# Tuning a helical minibinder against a DUF2807 protein

The starting design is a 64-residue minibinder that lays two helices across the glycine-rich loops and neighboring strands of its target, a DUF2807 domain-containing protein from Euryhalocaulis.

Target sequence: MKTKLLLAAAAGVLLSGTANAQDGDLLPLGSFDSLDVGGQFELEVTVGPEASVRIDASDKDADELSIEVKNGELDIDQRARFLGRTRSLDARITVTMPSLEEAEFSRGIDAAVSGDFTAPLEIDVSTGALVSFQGTCDSLSLDVSTGGELEARGLECREVSADASTGGVAELYASERFSGDASMGGVLDVYGDPASFDAESSMGGDVTRHR

Starting binder: MSRKEEFLIRFIINLIKMDERFYRFLEEIEAEPDPKKKKEMIKKFEEFFKEMNEFEEFILDQIN

Here is the predicted structure of the unmutated complex.
């Protein structure tokens, strides 16, 4: 039985930013406000008025990607090859979504996210994922673990609650309130000079307040 | 530098940082005078070590 490859090629044809609006939308996706992304490729997410997904990859690399929306969550996953091996893909996925409430990033993803986040934001970064966030935020709940890295100094949140473990590392900005725990080699670097600062560290963890 | 090399170097740097923190935890265990508390810390040390091995295995899968 031949598996029909779901491929939304960028219409490449359009060239500047206009191509992404035409083609990412070729996927018949339901609405979503959550992300679960894992695999060794590049992801760009922008909070904007319309939902779209665009894939820029060769046919070979696209065959290794699985993309679906289920229960309001966009799942982007890299399928294991024969014998369970994975490899770095030369693929870039561009997502636009009206709002983001929850996101999981794992298994080496290289992701950049931007927007103004007015609802409570929950982020999980693990297993070697490298994620950057830019914009503004009211409240952030973060879990960073297993060699994951979050670069969110440019995400200006009012309140942040963070847990870093198992070598997870995060740079964060909190203008009013920070609470967090760094354990098992986790590292939290906190900017924004929040008046309320409550942090614990144990088991080789480290929390640093930057002024 | 190739994309694969960039990913791998990033993972290895993160592993080195975890090793540094791992040794700091060992120092905390040796310094703990309460035998019951020390025993609980050793149990947590075993968990940390186990999770580090999982990350190492993830890295090794990239090489092959």

From binder helix 1, Arg10 and Asn14 hydrogen-bond to the target's backbone, while Arg3 and Arg21 pair with acidic side chains. Helix 2 rests Phe48, Phe55 and Phe58 on the loops. All structures here are computer models, and all binding effects are predicted from them, not measured.

Mutations always refer to the binder. Each trial modifies the current lead, the best design up to that point.

## Trial 1: R10Y + Q62L

Arg10 hydrogen-bonds to the backbone of target Gly108 and Gly128 and leans on target Leu130. Gln62, in helix 2, hydrogen-bonds to target Gln40. Is R10Y + Q62L predicted to strengthen or weaken the complex?

Result: Weaken it, so the starting design stays. The variant cannot be placed reliably on the target. Tyrosine probably cannot reproduce arginine's bonding, and leucine's side chain forms no hydrogen bonds.

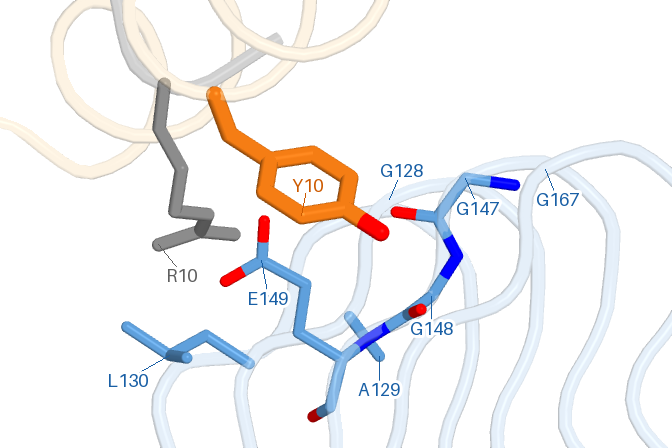
R10Y overlaid on the earlier pose, with the old side chain gray, the new one orange, and target residues, including Gly128, Leu130 and Glu149, blue. Throughout, dashed lines are the polar contacts of just the one model drawn; the text goes by what most predictions agree on, which may be fewer bonds.

## Trial 2: F58E + Q62N

Phe58 lies against target Arg107 and Thr127, and Gln62 bonds to target Gln40. Does the F58E + Q62N variant weaken or strengthen the modelled association?

Result: It weakens it and is dropped. Its position on the target is uncertain. Trading a broad ring for a charge may remove useful packing, although the shorter asparagine could also contribute.

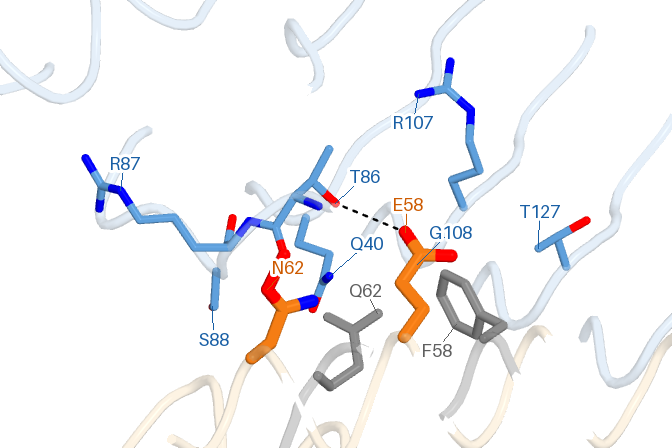
F58E and Q62N with target Gln40, Arg107 and Thr127.

## Trial 3: R10L + E51Q

Arg10 bonds to the target's glycine loops, while Glu51, in helix 2, touches and hydrogen-bonds to target Thr166. Which is expected to bind more tightly, R10L + E51Q or the current lead?

Result: The current lead. No dependable arrangement emerges for the variant. Leucine's side chain cannot donate hydrogen bonds, a plausible cost that cannot be separated from neutralizing Glu51.

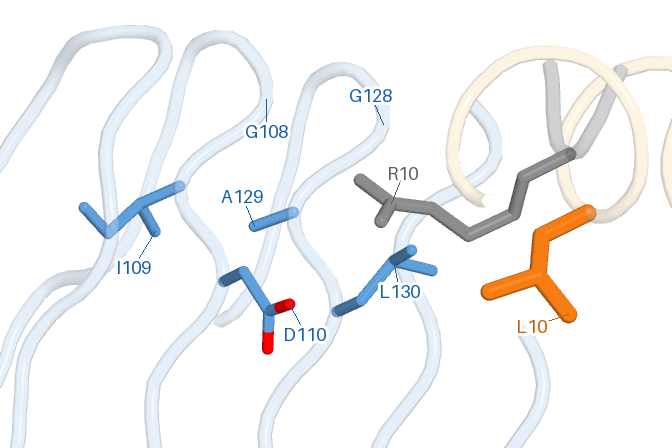
R10L with target Gly108, Gly128 and Leu130.

## Trial 4: R24K

Arg24, in helix 1, only grazes target Gly204 and Asp206. Does R24K strengthen or weaken the computed complex?

Result: It strengthens it, and this variant becomes the current lead. Lys24 settles against target Gly204. Binder Phe11 and Phe58 now reach target Gln40, and binder Phe55 trades target Thr146 for Thr127. Lysine keeps the charge with a smaller tip, which may let the helices seat better.

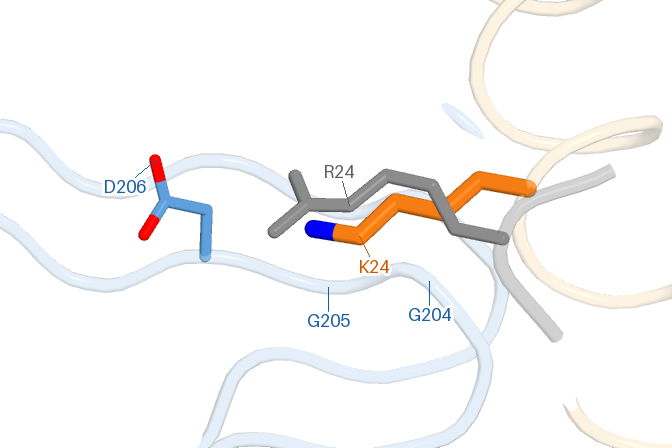
R24K with target Gly204, Gly205 and Asp206.

## Trial 5: D61E

Asp61, late in helix 2, skims the target loop from Gly84 to Thr86. Does the D61E variant weaken or strengthen the predicted association?

Result: It does neither, and the current lead stays. Glu61 just brushes target Thr86, so the extra length apparently finds nothing useful.

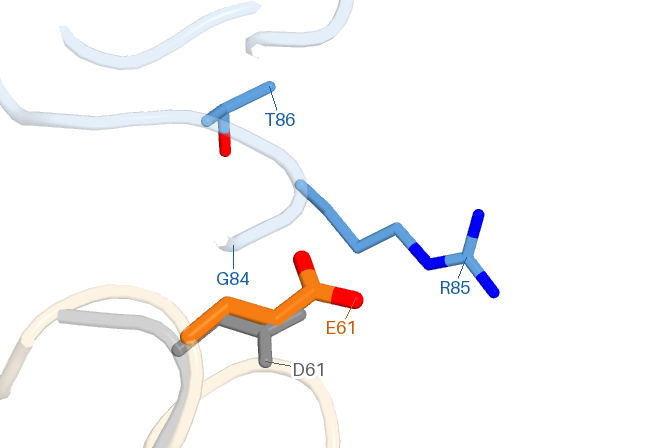
D61E with target Gly84, Arg85 and Thr86.

## Trial 6: E51L + F58D

Glu51 bonds to target Thr166, and Phe58 covers target Gln40, Arg107 and Thr127. Which is predicted to bind more tightly, E51L + F58D or the current lead?

Result: The current lead, by a wide margin. The variant has no trustworthy placement. Removing a hydrogen-bonding group and an aromatic surface together probably undermines helix 2's hold.

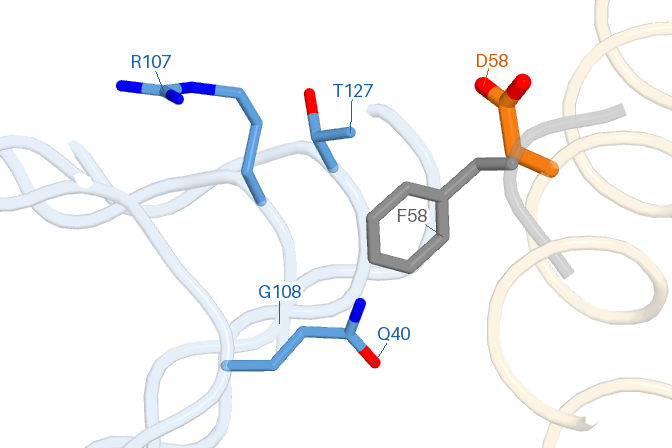
F58D with target Gln40, Arg107 and Thr127.

## Trial 7: R10V + F25L

Arg10 bridges target Gly108 and Gly128. Farther along helix 1, Phe25 rests on target Met203. Is R10V + F25L expected to strengthen or weaken the complex?

Result: Weaken it greatly, so neither mutation is kept. How the variant sits is unresolved. Valine lacks arginine's reach and polarity, and leucine may cover the methionine less well than a ring does.

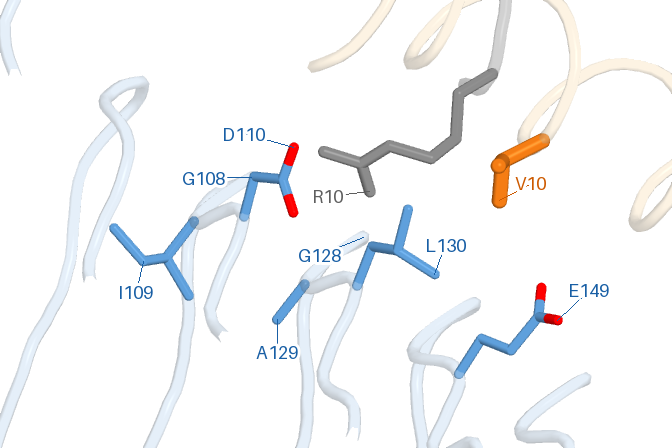
R10V with target Gly108, Gly128 and Leu130.

## Trial 8: F11Y + R21N

In helix 1, Phe11 contacts target Gln40, Gly108 and Gly128. Arg21 touches target Gly185 and forms a salt bridge with target Asp206. Does the F11Y + R21N variant weaken or strengthen the modelled association?

Result: It weakens it and is set aside. Tyr11 hydrogen-bonds to the backbone of target Gly108, but Asn21 hardly reaches the target. Binder Lys24 and Phe48 also lose target Gly204 and Gly185, respectively. Losses around the shortened residue may outweigh the new bond.

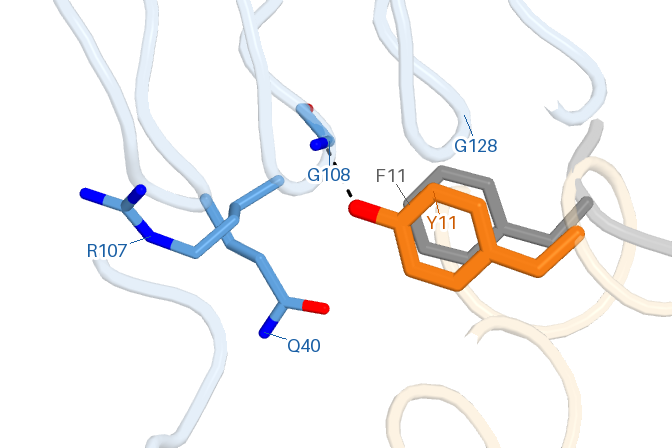
F11Y with target Gln40, Gly108 and Gly128.

## Trial 9: K17R + Q62S

Lys17, in helix 1, makes only marginal contact with target Glu149. Gln62 touches and bonds to target Gln40. Which has the tighter computed binding, K17R + Q62S or the current lead?

Result: The variant, which becomes the current lead. Arg17 forms a salt bridge with target Glu149, and Ser62 keeps the hydrogen bond. Binder Arg21 exchanges its salt bridge for a bond to the backbone of target Gly204. The new charge pair is a likely contributor, though neither mutation is tested alone.

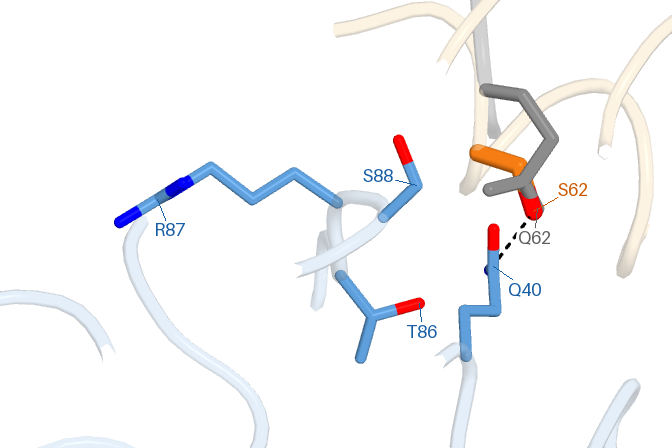
Q62S with target Gln40, Thr86 and Ser88.

## Trial 10: N14A + F58W

Asn14 hydrogen-bonds to the backbone of target Gly147, and Phe58 lies on target Gln40, Arg107 and Thr127. Does N14A + F58W strengthen or weaken the predicted complex?

Result: It strengthens it, and both mutations carry forward. Ala14 nestles against target Gly147, while Trp58 spans target Arg107, Gly108 and Thr127. Glycine leaves the backbone exposed, which may suit both a close-fitting methyl group and a wide, flat ring.

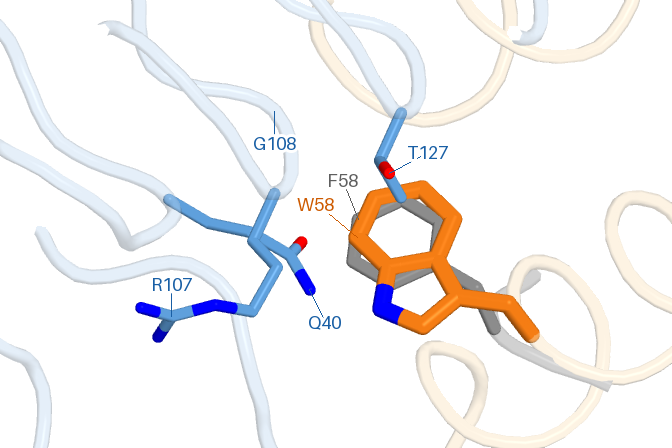
F58W with target Arg107, Gly108 and Thr127.

## Trial 11: M18Q + F25L

Met18, in helix 1, fits against target Thr146, Thr166 and Gly167, and Phe25 meets target Met203. Does the M18Q + F25L variant weaken or strengthen the computed association?

Result: It weakens it sharply, and the current lead stays. The model offers no firm placement. Burying a polar amide could be costly, but F25L also appears in trial 7's large setback, so either mutation may be responsible.

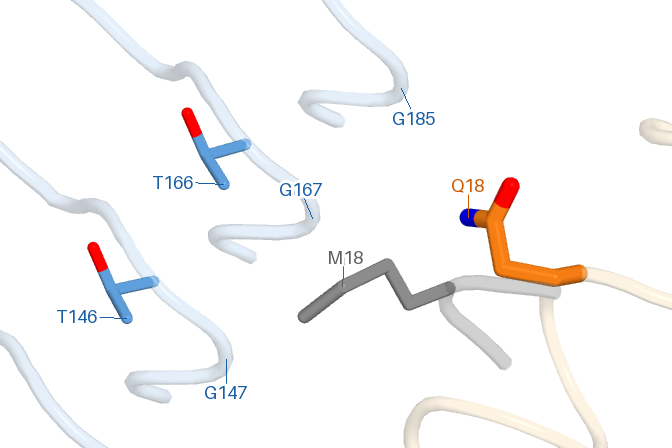
M18Q overlaid on the earlier pose, with target Thr146, Thr166 and Gly167.

## Trial 12: F7H + F11Y

Phe7, early in helix 1, contacts target Gln40, Phe41, Ser88 and Asp110. Phe11 touches target Gln40, Gly108 and Gly128. Which is expected to bind more tightly, F7H + F11Y or the current lead?

Result: Neither; they look equivalent, so the current lead is retained. His7 hydrogen-bonds to target Ser88 and Tyr11 to target Gln40, while binder Arg10 gains a salt bridge with target Asp110. These polar gains seem to offset the reduced packing.

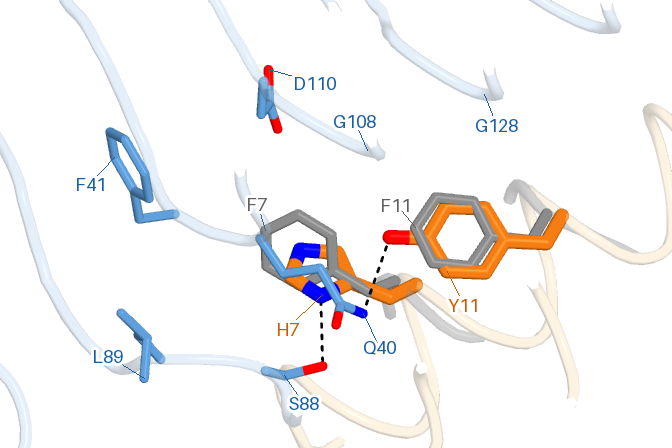
F7H and F11Y with target Gln40, Ser88, Gly108 and Asp110.

## Trial 13: R3P + R10I

Arg3 forms salt bridges with target Glu42 and Asp90, and Arg10 still bonds to target Gly108 and Gly128. Is R3P + R10I predicted to strengthen or weaken the complex?

Result: Weaken it, so the variant is dropped. Pro3 touches target Leu89 and Asp90, and binder Glu6 comes near the like-charged target Glu42. Ile10 keeps contact with target Leu130 but loses the backbone bonds, suggesting that nonpolar contact alone is insufficient there.

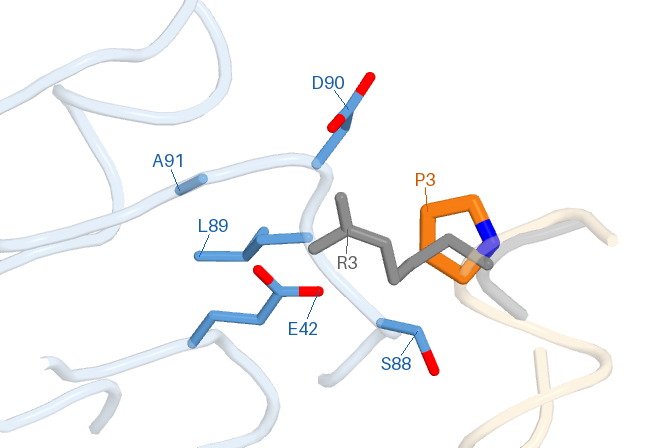
R3P with target Glu42, Leu89 and Asp90.

## Trial 14: E28V

Glu28, late in helix 1, hydrogen-bonds to the backbone of target Met203 and Gly204. Does the E28V variant weaken or strengthen the modelled association?

Result: It weakens it, so Glu28 stays. Val28 makes no lasting contact with the target. The likely cost is losing a carboxylate that accepts hydrogen bonds from the loop's backbone amides.

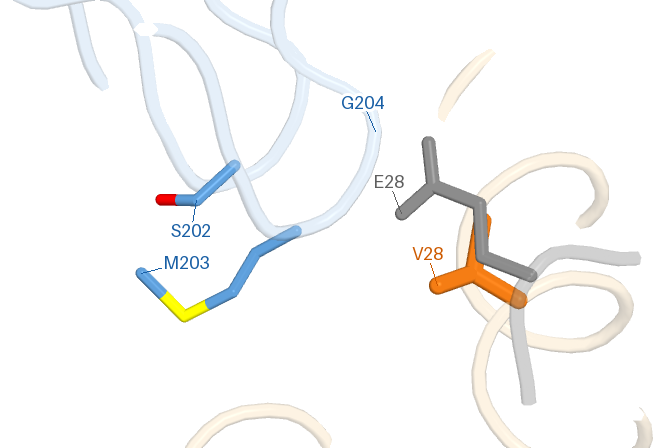
E28V with target Ser202, Met203 and Gly204.

## Trial 15: R3P + F11Q

Arg3 pairs with target Glu42 and Asp90, while Phe11 rests on target Gln40, Gly108 and Gly128. Which is predicted to bind more tightly, R3P + F11Q or the current lead?

Result: The variant, which becomes the current lead. Pro3 touches target Asp90, and Gln11 hydrogen-bonds to the backbone of target Gly128. Binder Asp61 and Ser62 gain bonds to target Thr86, although binder Phe7 loses some packing. Trial 13 shares R3P, so the contrast points to positions 10 and 11. Whether proline itself helps is unknown.

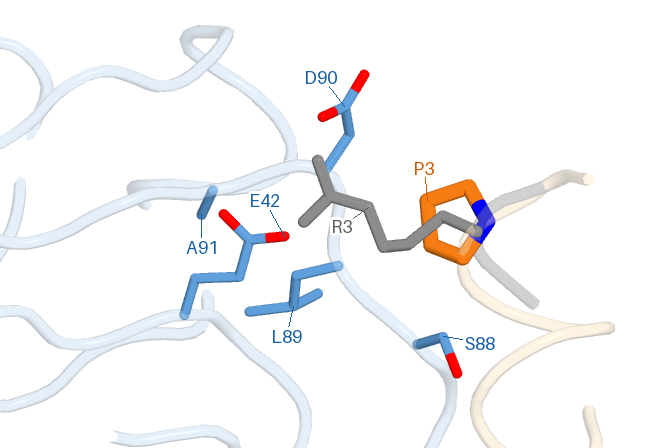
R3P with target Glu42, Ser88 and Asp90.

## Trial 16: E6K

Glu6, in helix 1, has no consistent partner on the target. Does E6K strengthen or weaken the computed complex?

Result: It does neither and is not kept. Binder Arg10 adds a bond to the backbone of target Ile109, but Lys6 itself stays unengaged, probably explaining why the charge reversal matters little.

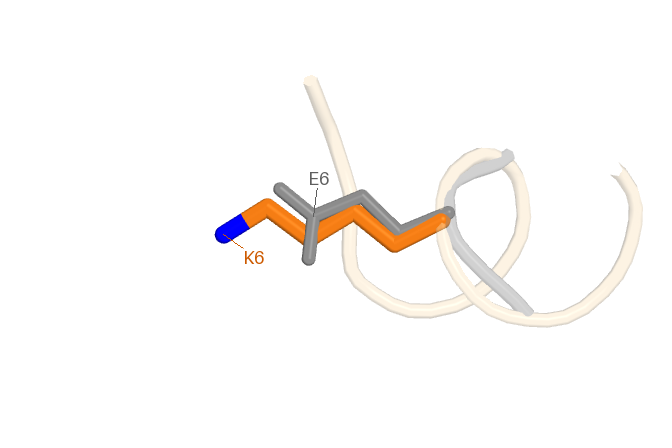
E6K, with no target residue near enough to be drawn.

## Trial 17: F7S + F25N

Phe7 leans on target Gln40, and Phe25 on target Met203. Does the F7S + F25N variant weaken or strengthen the predicted association?

Result: It weakens it greatly, and the current lead stays. Ser7 only grazes target Gly108, and binder Arg10 loses its bond to that glycine. Asn25 still touches target Met203, but small polar groups probably replace the rings' packing poorly.

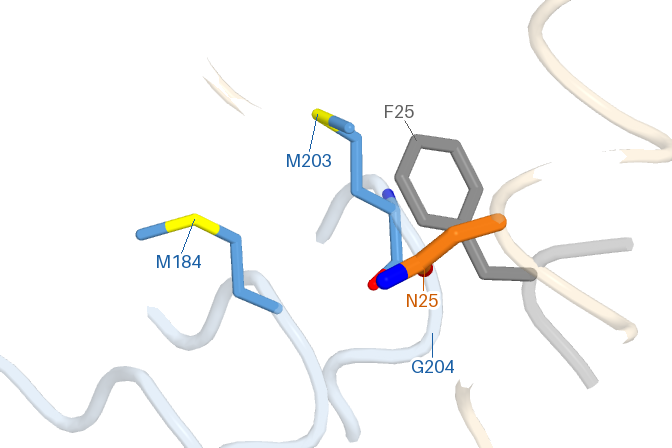
F25N with target Met184, Met203 and Gly204.

## What this target wants from a binder

The best design comes from trial 15 and carries R3P + F11Q + N14A + K17R + R24K + F58W + Q62S. Its predicted binding is far better than the starting design's, and its interface is modelled with confidence.

Final binder: MSPKEEFLIRQIIALIRMDERFYKFLEEIEAEPDPKKKKEMIKKFEEFFKEMNEFEEWILDSIN

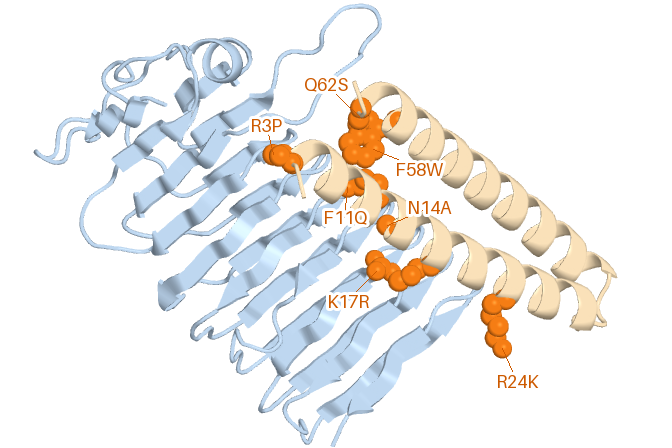
The final complex, with the target pale blue, the binder pale orange, and side chains changed from the start as orange spheres.

The predictions favor long polar side chains that reach the target's exposed loop backbone: Arg10 to target Gly108 and Gly128, Gln11 to target Gly128, and Glu28 to target Met203 and Gly204. They also favor aromatic cover, with Phe25 on target Met203 and Trp58 across target Arg107 and Thr127. Binder Phe48 and Phe55 pack similarly but are untested.

Lysine is preferred to arginine at binder position 24. Arg17 opposite target Glu149 and small residues at binder positions 14 and 62 are favored too, though only in paired mutations. Paired evidence likewise supports keeping binder Met18, Arg21 and Glu51.

The predictions disfavor variants with uncharged replacements for Arg10, smaller residues at 25, valine at 28 or acids at 58. Of these, only E28V is tested alone. The mutations at the loosely engaged side chains of binder positions 6 and 61 make little computed difference.